# Shaping a nanobody against a Bacteroidota periplasmic heavy metal sensor

The site on this periplasmic heavy metal sensor from Bacteroidota posed a mixed chemical problem. Its helices placed greasy side chains among acidic and basic ones, so a binder had to cover nonpolar surface without stranding charges away from water. All structures and binding effects here were computed, and none was measured.

Target sequence: MKKLIILWVMVMLTWSVNAQPHKEDDRTAALRIAFLTKYLELTPAESEKFWPVYNEMRAAGKAEMDKFKERLDKKDPATMSDAELEQLLNAQLENEQAMLNIKKAYLQKFKTVLPLQKVWQLSTAEEAFRRELLQHVRDRRDGPGAPPPGERRGPSEDLRYQH

Starting nanobody: QVQLVESGGGVVQPGRSLRLSCAASGSVSSILLMGWYRQAPGKQRELVASIFIRFGITNYADSVKGRFTISRDNSKNTMYLQMNSLKPEDTAVYYCYALDIVRVSADELEFDDYWGQGTQVTVSS

The two are predicted to dock like this:
């Protein structure tokens, strides 16, 4: 099986489920705010207009994803009939379409509050945020003052949880 | 392991200033974000201010914007909270906080939290 084909599919799935729910808490939200402010180089004026729109988009995406998760939480797919599985597959595609529609609507709104160059940067922000956090974990493991390898807490970039 | 030690709390009149300090020791290179939380009697602990260490980006609760300033002295591994124009509503125990990320997975981030012992700030006439 070709690794390039698998990697390409994983990349496409990441984009199509870019709205995949992450269980974000206040700590993750604070990190995301700090990261985006730096990544987009938001001025105070831009920040004032940007964050209400961004938070609205995030809430809309969460609401749509919660609807899909509710369907998944009701039943184990392994116990579903063919008819139930078809409905679930259609619901998954409907969720992906709804998430795309949200992205399209908020692209138009972001264009009214940010320069288009920064709107482009926003489109790559999620991957950049994830990359920054992974880099931090790598630096923590191997950087100055790092504990000996046998004393590190929990999984890190040691390949047990590759994604 | 990270240890956090706060200082600078006290009793002041409204409109006055205080400066809190938090000294960090231990595995300080692992810290991603530092900040200050506060908890008033009968209320939930709330974020007051934070600083993202790598880039120095700050964030503030709306109730303190323009009055409080978070800063950091990298050479001393010390974080500060300058609290100006203090109000009775700022009365709380203030906690130094540090955050590290232990693991990044497809669904979730795993964190380690570190907390100071807390320092009392009382704003009253």
């Amino acid at each position: 099986m070709k690794k390039l084909i698998i990697l390409w599919v994983m990349v496409m799935l990441t984009w199509s489920v870019n709205a995949q729910p992450h269980k974000e808490d206040d700590r993750t939200a604070a990190l995301r705010i700090a990261f985006l402010t730096k990544y987009l180089e938001l001025t105070p004026a831009e920040s004032e207009k940007f964050w209400p729109v961004y938070n609205e988009m995030r809430a809309a995406g969460k609401a749509e994803m919660d609807k899909f998760k509710e369907r998944l939480d009701k039943k184990d797919p392994a116990t579903m009939s063919d008819a139930e599985l078809e409905q679930l597959l259609n619901a998954q595609l409907e969720n992906e379409q709804a998430m795309l529609n949200i992205k399209k609507a908020y692209l138009q709104k972001f264009k009214t509050v940010l320069p288009l160059q920064k709107v482009w940067q926003l489109s790559t922000a999620e991957e950049a945020f994830r990359r920054e956090l992974l880099q931090h974990v790598r630096d923590r493991r191997d950087g100055p003052g790092a504990p000996p390898p046998g004393e590190r807490r929990g999984p890190s970039e040691d390949l047990r949880y590759q994604h | 392991q990270v240890q956090l030690v706060e200082s600078g709390g006290g009793v002041v009149q409204p409109g006055r200033s205080l400066r809190l300090s938090c000294a960090a020791s231990g595995s300080v290179s692992s810290i991603l974000l530092m900040g200050w939380y506060r908890q008033a009697p009968g209320k939930q602990r709330e974020l007051v201010a934070s600083i993202f260490i790598r880039f120095g980006i700050t964030n503030y609760a709306d109730s303190v914007k323009g009055r409080f300033t978070i800063s950091r002295d990298n050479s001393k591994n010390t974080m500060y909270l300058q609290m100006n124009s203090l109000k009775p509503e700022d009365t709380a125990v203030y906690y130094c906080y540090a955050l590290d990320i232990v693991r990044v997975s497809a669904d979730e981030l795993e964190f380690d939290d570190y907390w100071g012992q807390g320092t009392q700030v009382t704003v009253s006439s």

Numbering runs sequentially along each chain, without an antibody scheme, and every swap is in the binder. The starting design, which had no reliable docking pose, served as the first running best.

## 1. L33I/V104S

This variant was expected to be a weaker binder than the start. It moved a methyl branch in CDR1 and exchanged a nonpolar CDR3 side chain for a small hydroxyl. Neither design docked convincingly, so contacts could not explain the difference.

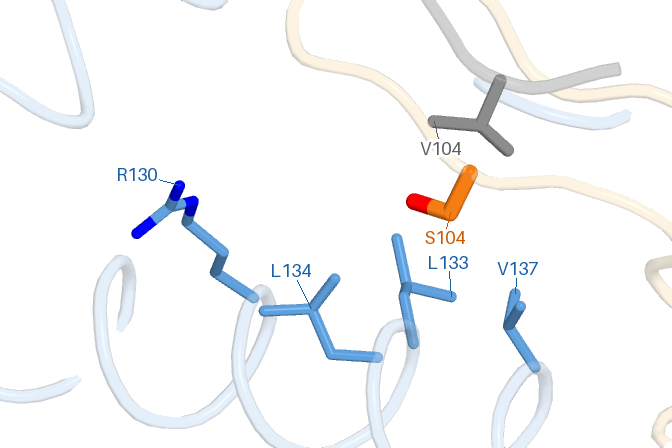
V104S near target Arg130, Leu133, Leu134 and Val137, with the old side chain gray, the new one orange and target residues blue. Here and below, any dashes link polar atoms that lie close in one sampled model; the discussion ignores those that don't recur across predictions.

## 2. I31T/I101F/F111G/D112N

Together these swaps were predicted to be deleterious. CDR1 became more polar, while CDR3 gained a ring at 101, lost one at 111 and shed a charge. The pose remained uncertain, and no single swap could be blamed.

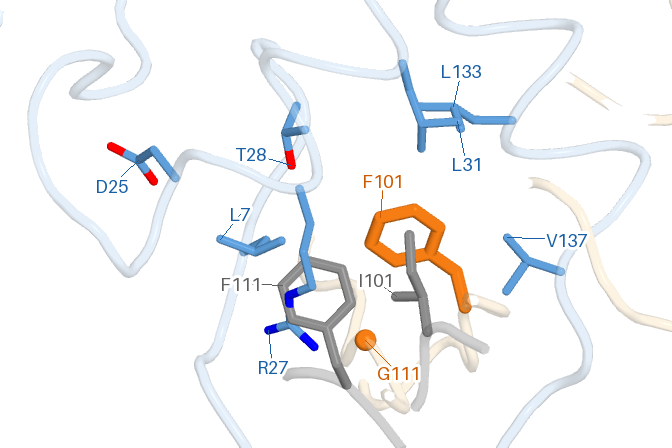
I101F/F111G with target residues including Arg27, Leu31, Leu133 and Val137.

## 3. Y97D/F111I/D112Y

The result was a predicted loss. Within CDR3, an acid replaced one aromatic residue, isoleucine replaced another, and tyrosine replaced an acid. Without a trustworthy pose, the cause stayed unclear.

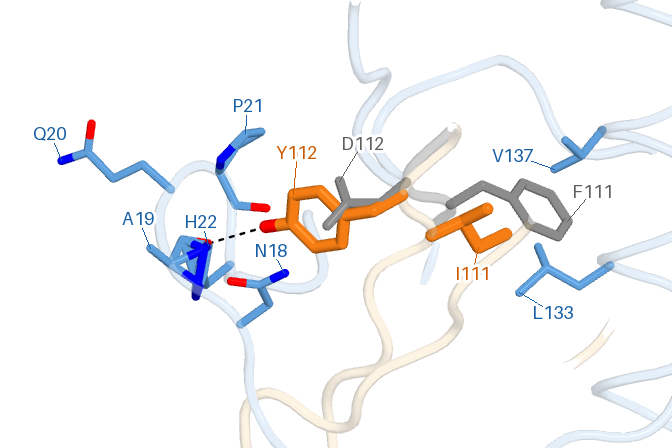
F111I/D112Y near target Asn18 to His22, Leu133 and Val137, with the old binder laid onto the new pose.

## 4. F111W/D113W

Placing two tryptophans in CDR3 gave an expected weaker binder. Their large rings offered more surface to bury, yet no dependable interface emerged. All three variants that replaced binder Phe111 had fared worse, though always with other swaps present.

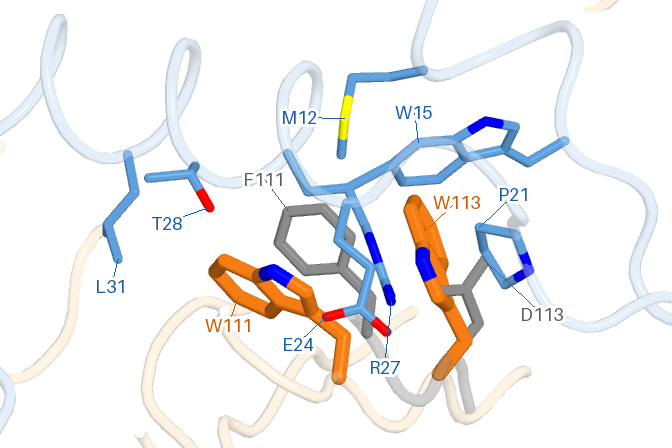
F111W/D113W near target Trp15, Glu24, Arg27 and Leu31, with the old binder laid onto the new pose.

## 5. L33V/I57L

This pair was predicted to be neutral. Both swaps preserved aliphatic character, shortening a CDR1 side chain and rebranching one in CDR2. Docking was still unresolved, and the start remained the running best.

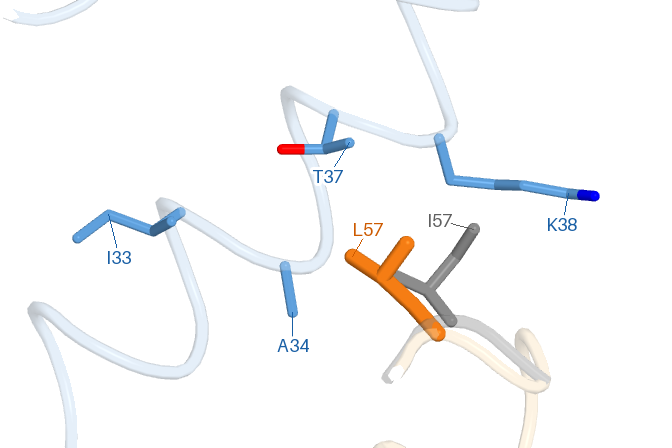
I57L beside target Ile33, Ala34, Thr37 and Lys38.

## 6. L32I/R54K

These two swaps were predicted to be beneficial, and both were carried forward. A credible pose appeared for the first time. In CDR1, Ile32 rested against target Leu31 and His136, while Lys54 in CDR2 formed a salt bridge with target Glu132.

That paired a nonpolar side chain with greasy and ring surfaces, and a base with an acid. Arginine had also been positive, however, so charge alone could not explain the result, and neither swap was tested separately.

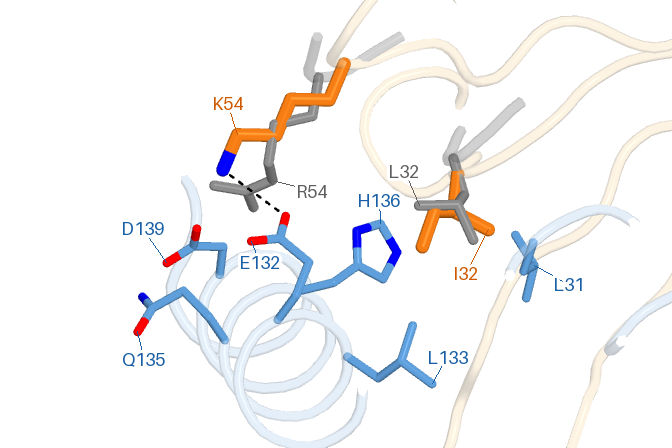
L32I/R54K with target residues including Leu31, Glu132 and His136.

## 7. F55Y

Adding one hydroxyl in CDR2 produced a predicted gain and a new running best. Binder Phe55 had lain against target Lys38 and Glu132. Tyr55 kept both contacts and added a hydrogen bond to Glu132.

Tyrosine probably suited this spot because its ring could cover the hydrocarbon parts of charged side chains while its hydroxyl donated to the carboxylate. The pose also shifted, so the bond may not have been the whole explanation.

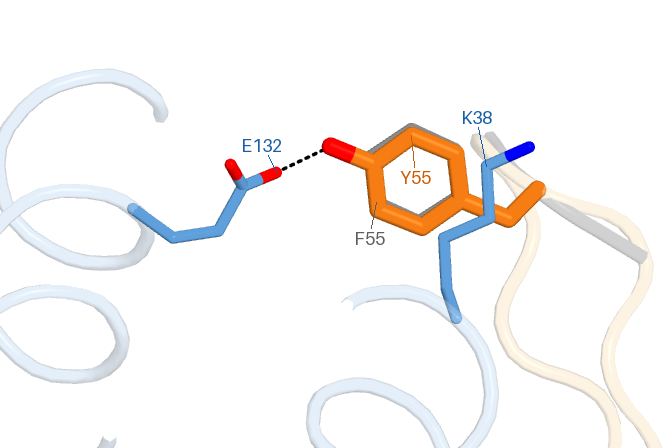
F55Y with target Lys38 and Glu132, the old binder laid onto the new pose.

## 8. L33I/V102L/V104I/A106Y

This variant was expected to be a much weaker binder, and it no longer had a reliable pose. In the running best, binder Leu33 had contacted target Ala30 and Leu31, and Val104 had nestled against target Arg130, Leu133 and Leu134. Binder Val102 and Ala106 had only grazed the surface.

Enlarging three CDR3 residues may have crowded the interface, or the rebranching at 33 may have spoiled a fit. The variant could not separate these possibilities.

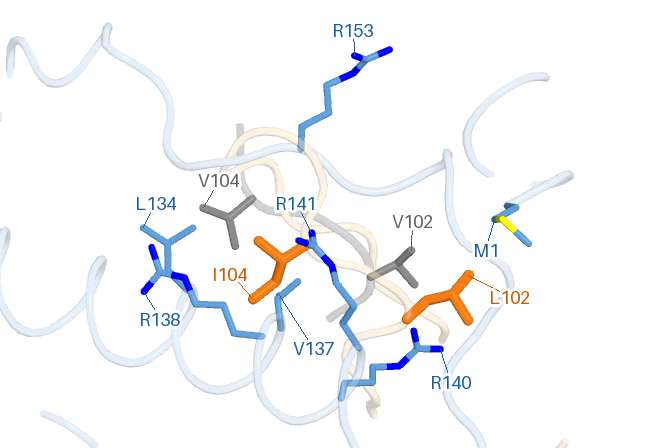
V104I/V102L near target Leu134, Val137 and Arg140, with the variant laid onto the earlier design's pose.

## 9. I101L/R103A

A predicted gain made this CDR3 pair part of the running best. Binder Ile101 had touched target Leu31, Leu133 and Val137. In a shifted pose, Leu101 traded Leu31 for His136 and kept the other two. Position 103 only brushed target Val137, before and after.

Leucine may have fitted the hydrophobic patch better, or removing an arginine may have eased repulsion from this arginine-rich region of the target.

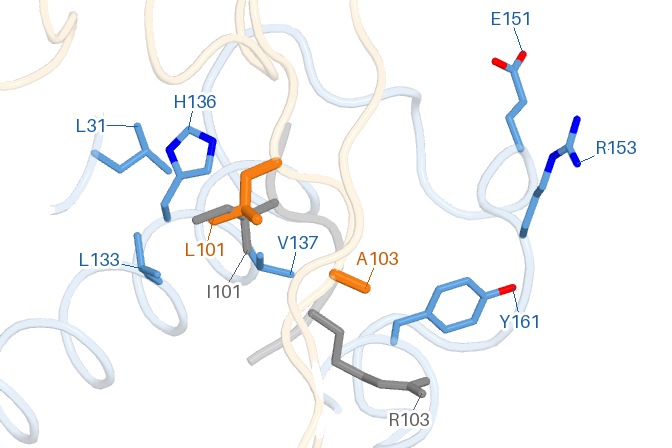
I101L/R103A with target residues including Leu31, Leu133, His136 and Val137.

## 10. S30Y/Y97W/L99D/L101F

The combination was predicted to be strongly deleterious, and docking became uncertain again. Binder Ser30 had made a backbone hydrogen bond to target His136 and touched Arg140, while Tyr97 had skimmed target Arg27. Binder Leu99 had leaned on target Arg27 and Leu31, and Leu101 on Leu133, His136 and Val137.

Three larger side chains plausibly overfilled the interface, and Asp99 may have put a charge against nonpolar Leu31. Their separate costs were unknown.

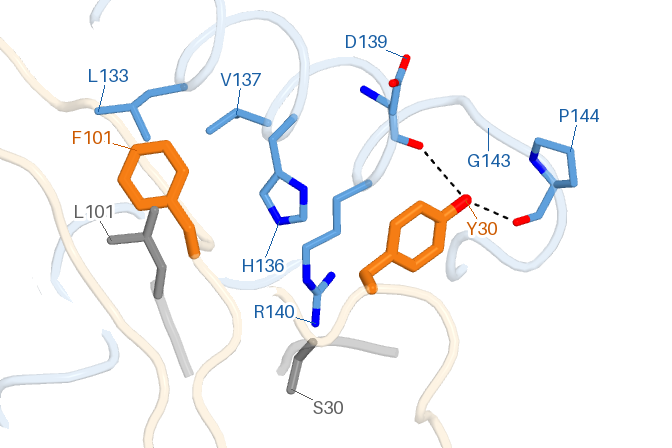
S30Y/L101F near target Leu133, His136, Val137 and Arg140.

## 11. L99A/V102I/S105T/D112E

This variant was expected to be a stronger binder, and all four CDR3 swaps were kept. Ala99 gave up leucine's contacts, while Ile102 settled against target Arg140, which valine had only grazed. Thr105 preserved a backbone hydrogen bond to target Arg130, and the longer Glu112 just reached Arg140, where aspartate had made no lasting contact.

Elsewhere, binder Leu33, framework Leu47 and Asn59 picked up target Arg27, Asp26 and Ile33, respectively, while binder Ser30 lost touch with Arg140. A smaller residue at 99 may have let the surfaces settle together, though no swap was isolated.

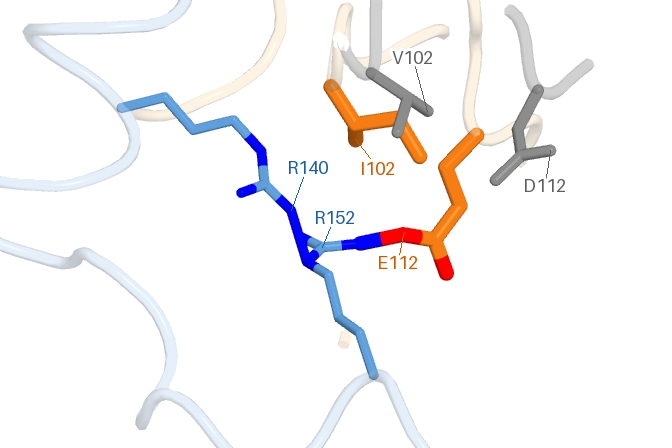
V102I/D112E with target Arg140 and Arg152.

## 12. Y55N/I57L

A large predicted loss followed these CDR2 swaps. Asn55 merely brushed target Ala34 and Lys38, losing tyrosine's close fit and its hydrogen bond to Glu132. Leu57 kept isoleucine's contacts with Ala34 and Lys38. Binder Lys54 gained contact with target Glu132, but Leu47 left target Asp26.

Since I57L had also appeared in a neutral variant, albeit one with an uncertain pose, losing the tyrosine was the likelier cause.

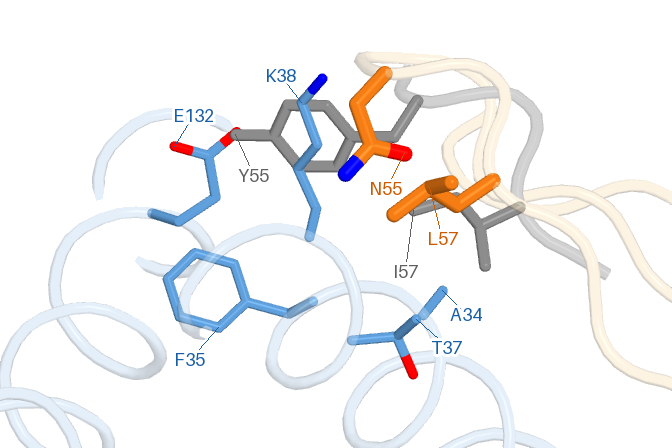
I57L/Y55N with target residues including Ala34, Lys38 and Glu132.

## 13. M34L/I53V/G56D

These swaps were predicted to be beneficial and joined the running best. None of the three positions, one in CDR1 and two in CDR2, touched the target consistently before or after. Contacts therefore did not explain the result, although an effect on loop shape or charge was possible.

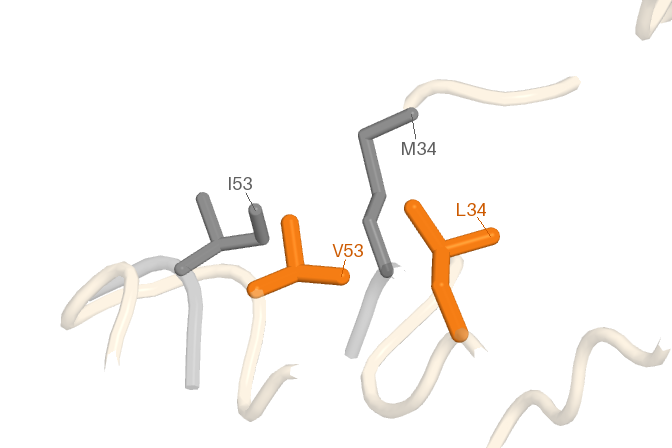
M34L/I53V, with no target residue close enough to be drawn.

## 14. F52S

Removing this CDR2 ring was predicted to be neutral, and the swap was not kept. Binder Phe52 had covered target Leu31 and Ala34, whereas Ser52 barely reached Ala34. Binder Ile57 gained a contact with target Thr37, which may have compensated. The ring appeared dispensable despite sitting in the interface.

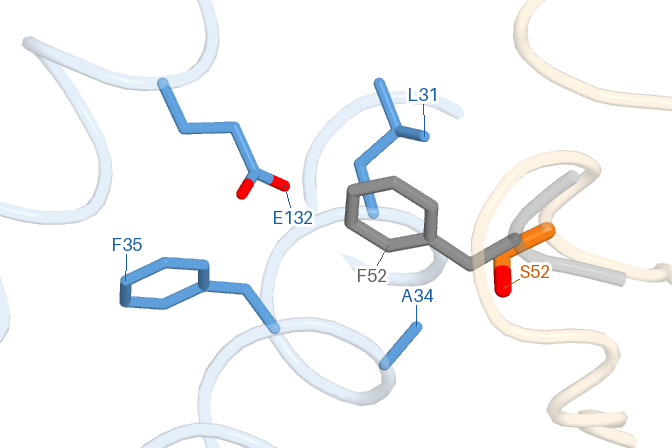
F52S near target Leu31, Ala34, Phe35 and Glu132.

## 15. Y55D/A103T/A106H

The variant was expected to be a weaker binder than the running best. Asp55 formed a salt bridge with target Lys38 but gave up the ring contacts and the hydrogen bond to Glu132. In CDR3, Thr103 and His106 stayed marginal, near target Val137 and Arg130, and Ile102 lost its contact with Arg140.

An exposed salt bridge may have been poor payment for the tyrosine, especially with an acid now near Glu132. The other swaps could also have contributed.

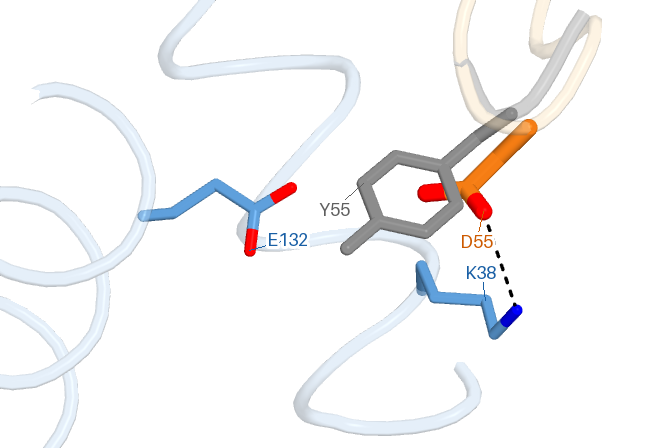
Y55D with target Lys38 and Glu132.

## 16. F52Y/Y114R

The predicted effect was neutral, so the running best stood. Tyr52 retained phenylalanine's contacts with target Leu31 and Ala34, reached Phe35 and hydrogen-bonded to Glu132. Position 114 in CDR3 had no steady contact either way.

Binder Lys54 and Tyr55 already engaged Glu132, so another partner may have added little, unless Y114R masked a benefit.

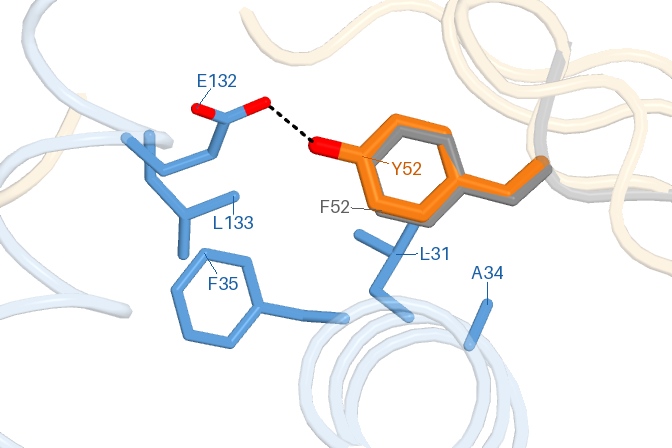
F52Y near target Leu31, Ala34, Phe35 and Glu132.

## What the predictions favored

Variant 13 was the best overall, carrying L32I/M34L/I53V/R54K/F55Y/G56D/L99A/I101L/V102I/R103A/S105T/D112E. It was expected to be a much stronger binder than the start, with moderate confidence in its modelled interface.

Final nanobody: QVQLVESGGGVVQPGRSLRLSCAASGSVSSIILLGWYRQAPGKQRELVASIFVKYDITNYADSVKGRFTISRDNSKNTMYLQMNSLKPEDTAVYYCYAADLIAVTADELEFEDYWGQGTQVTVSS

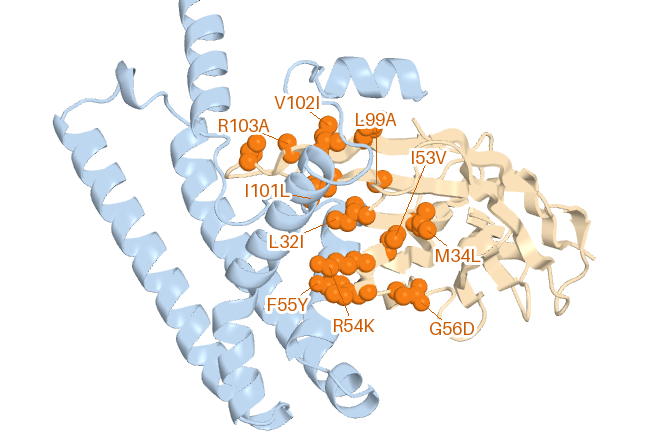
The final complex, with the target pale blue, the binder pale orange and side chains that differ from the start as orange spheres.

The predictions favored a hydrophobic core of modestly sized side chains. Binder Ile32 and Leu33, along with the Phe111 ring, covered target Leu31, while binder Leu101, Val104 and Leu109 gathered around target Leu133.

Around that core, they favored complementary polar groups. Binder Lys54 paired with target Glu132, Asp100 and Glu112 with target Arg140, and Asp113 with target Arg27. Binder Ser30 and Thr105 added backbone hydrogen bonds to target His136 and Arg130. The clearest single preference was tyrosine at binder position 55, spanning target Lys38 and Glu132, whereas position 52 tolerated small and aromatic residues alike.

The changes to avoid, judging from combined swaps, were short polar replacements for Tyr55, phenylalanine at 101, isoleucine at 33, replacing Phe111 and enlarging several interface residues at once.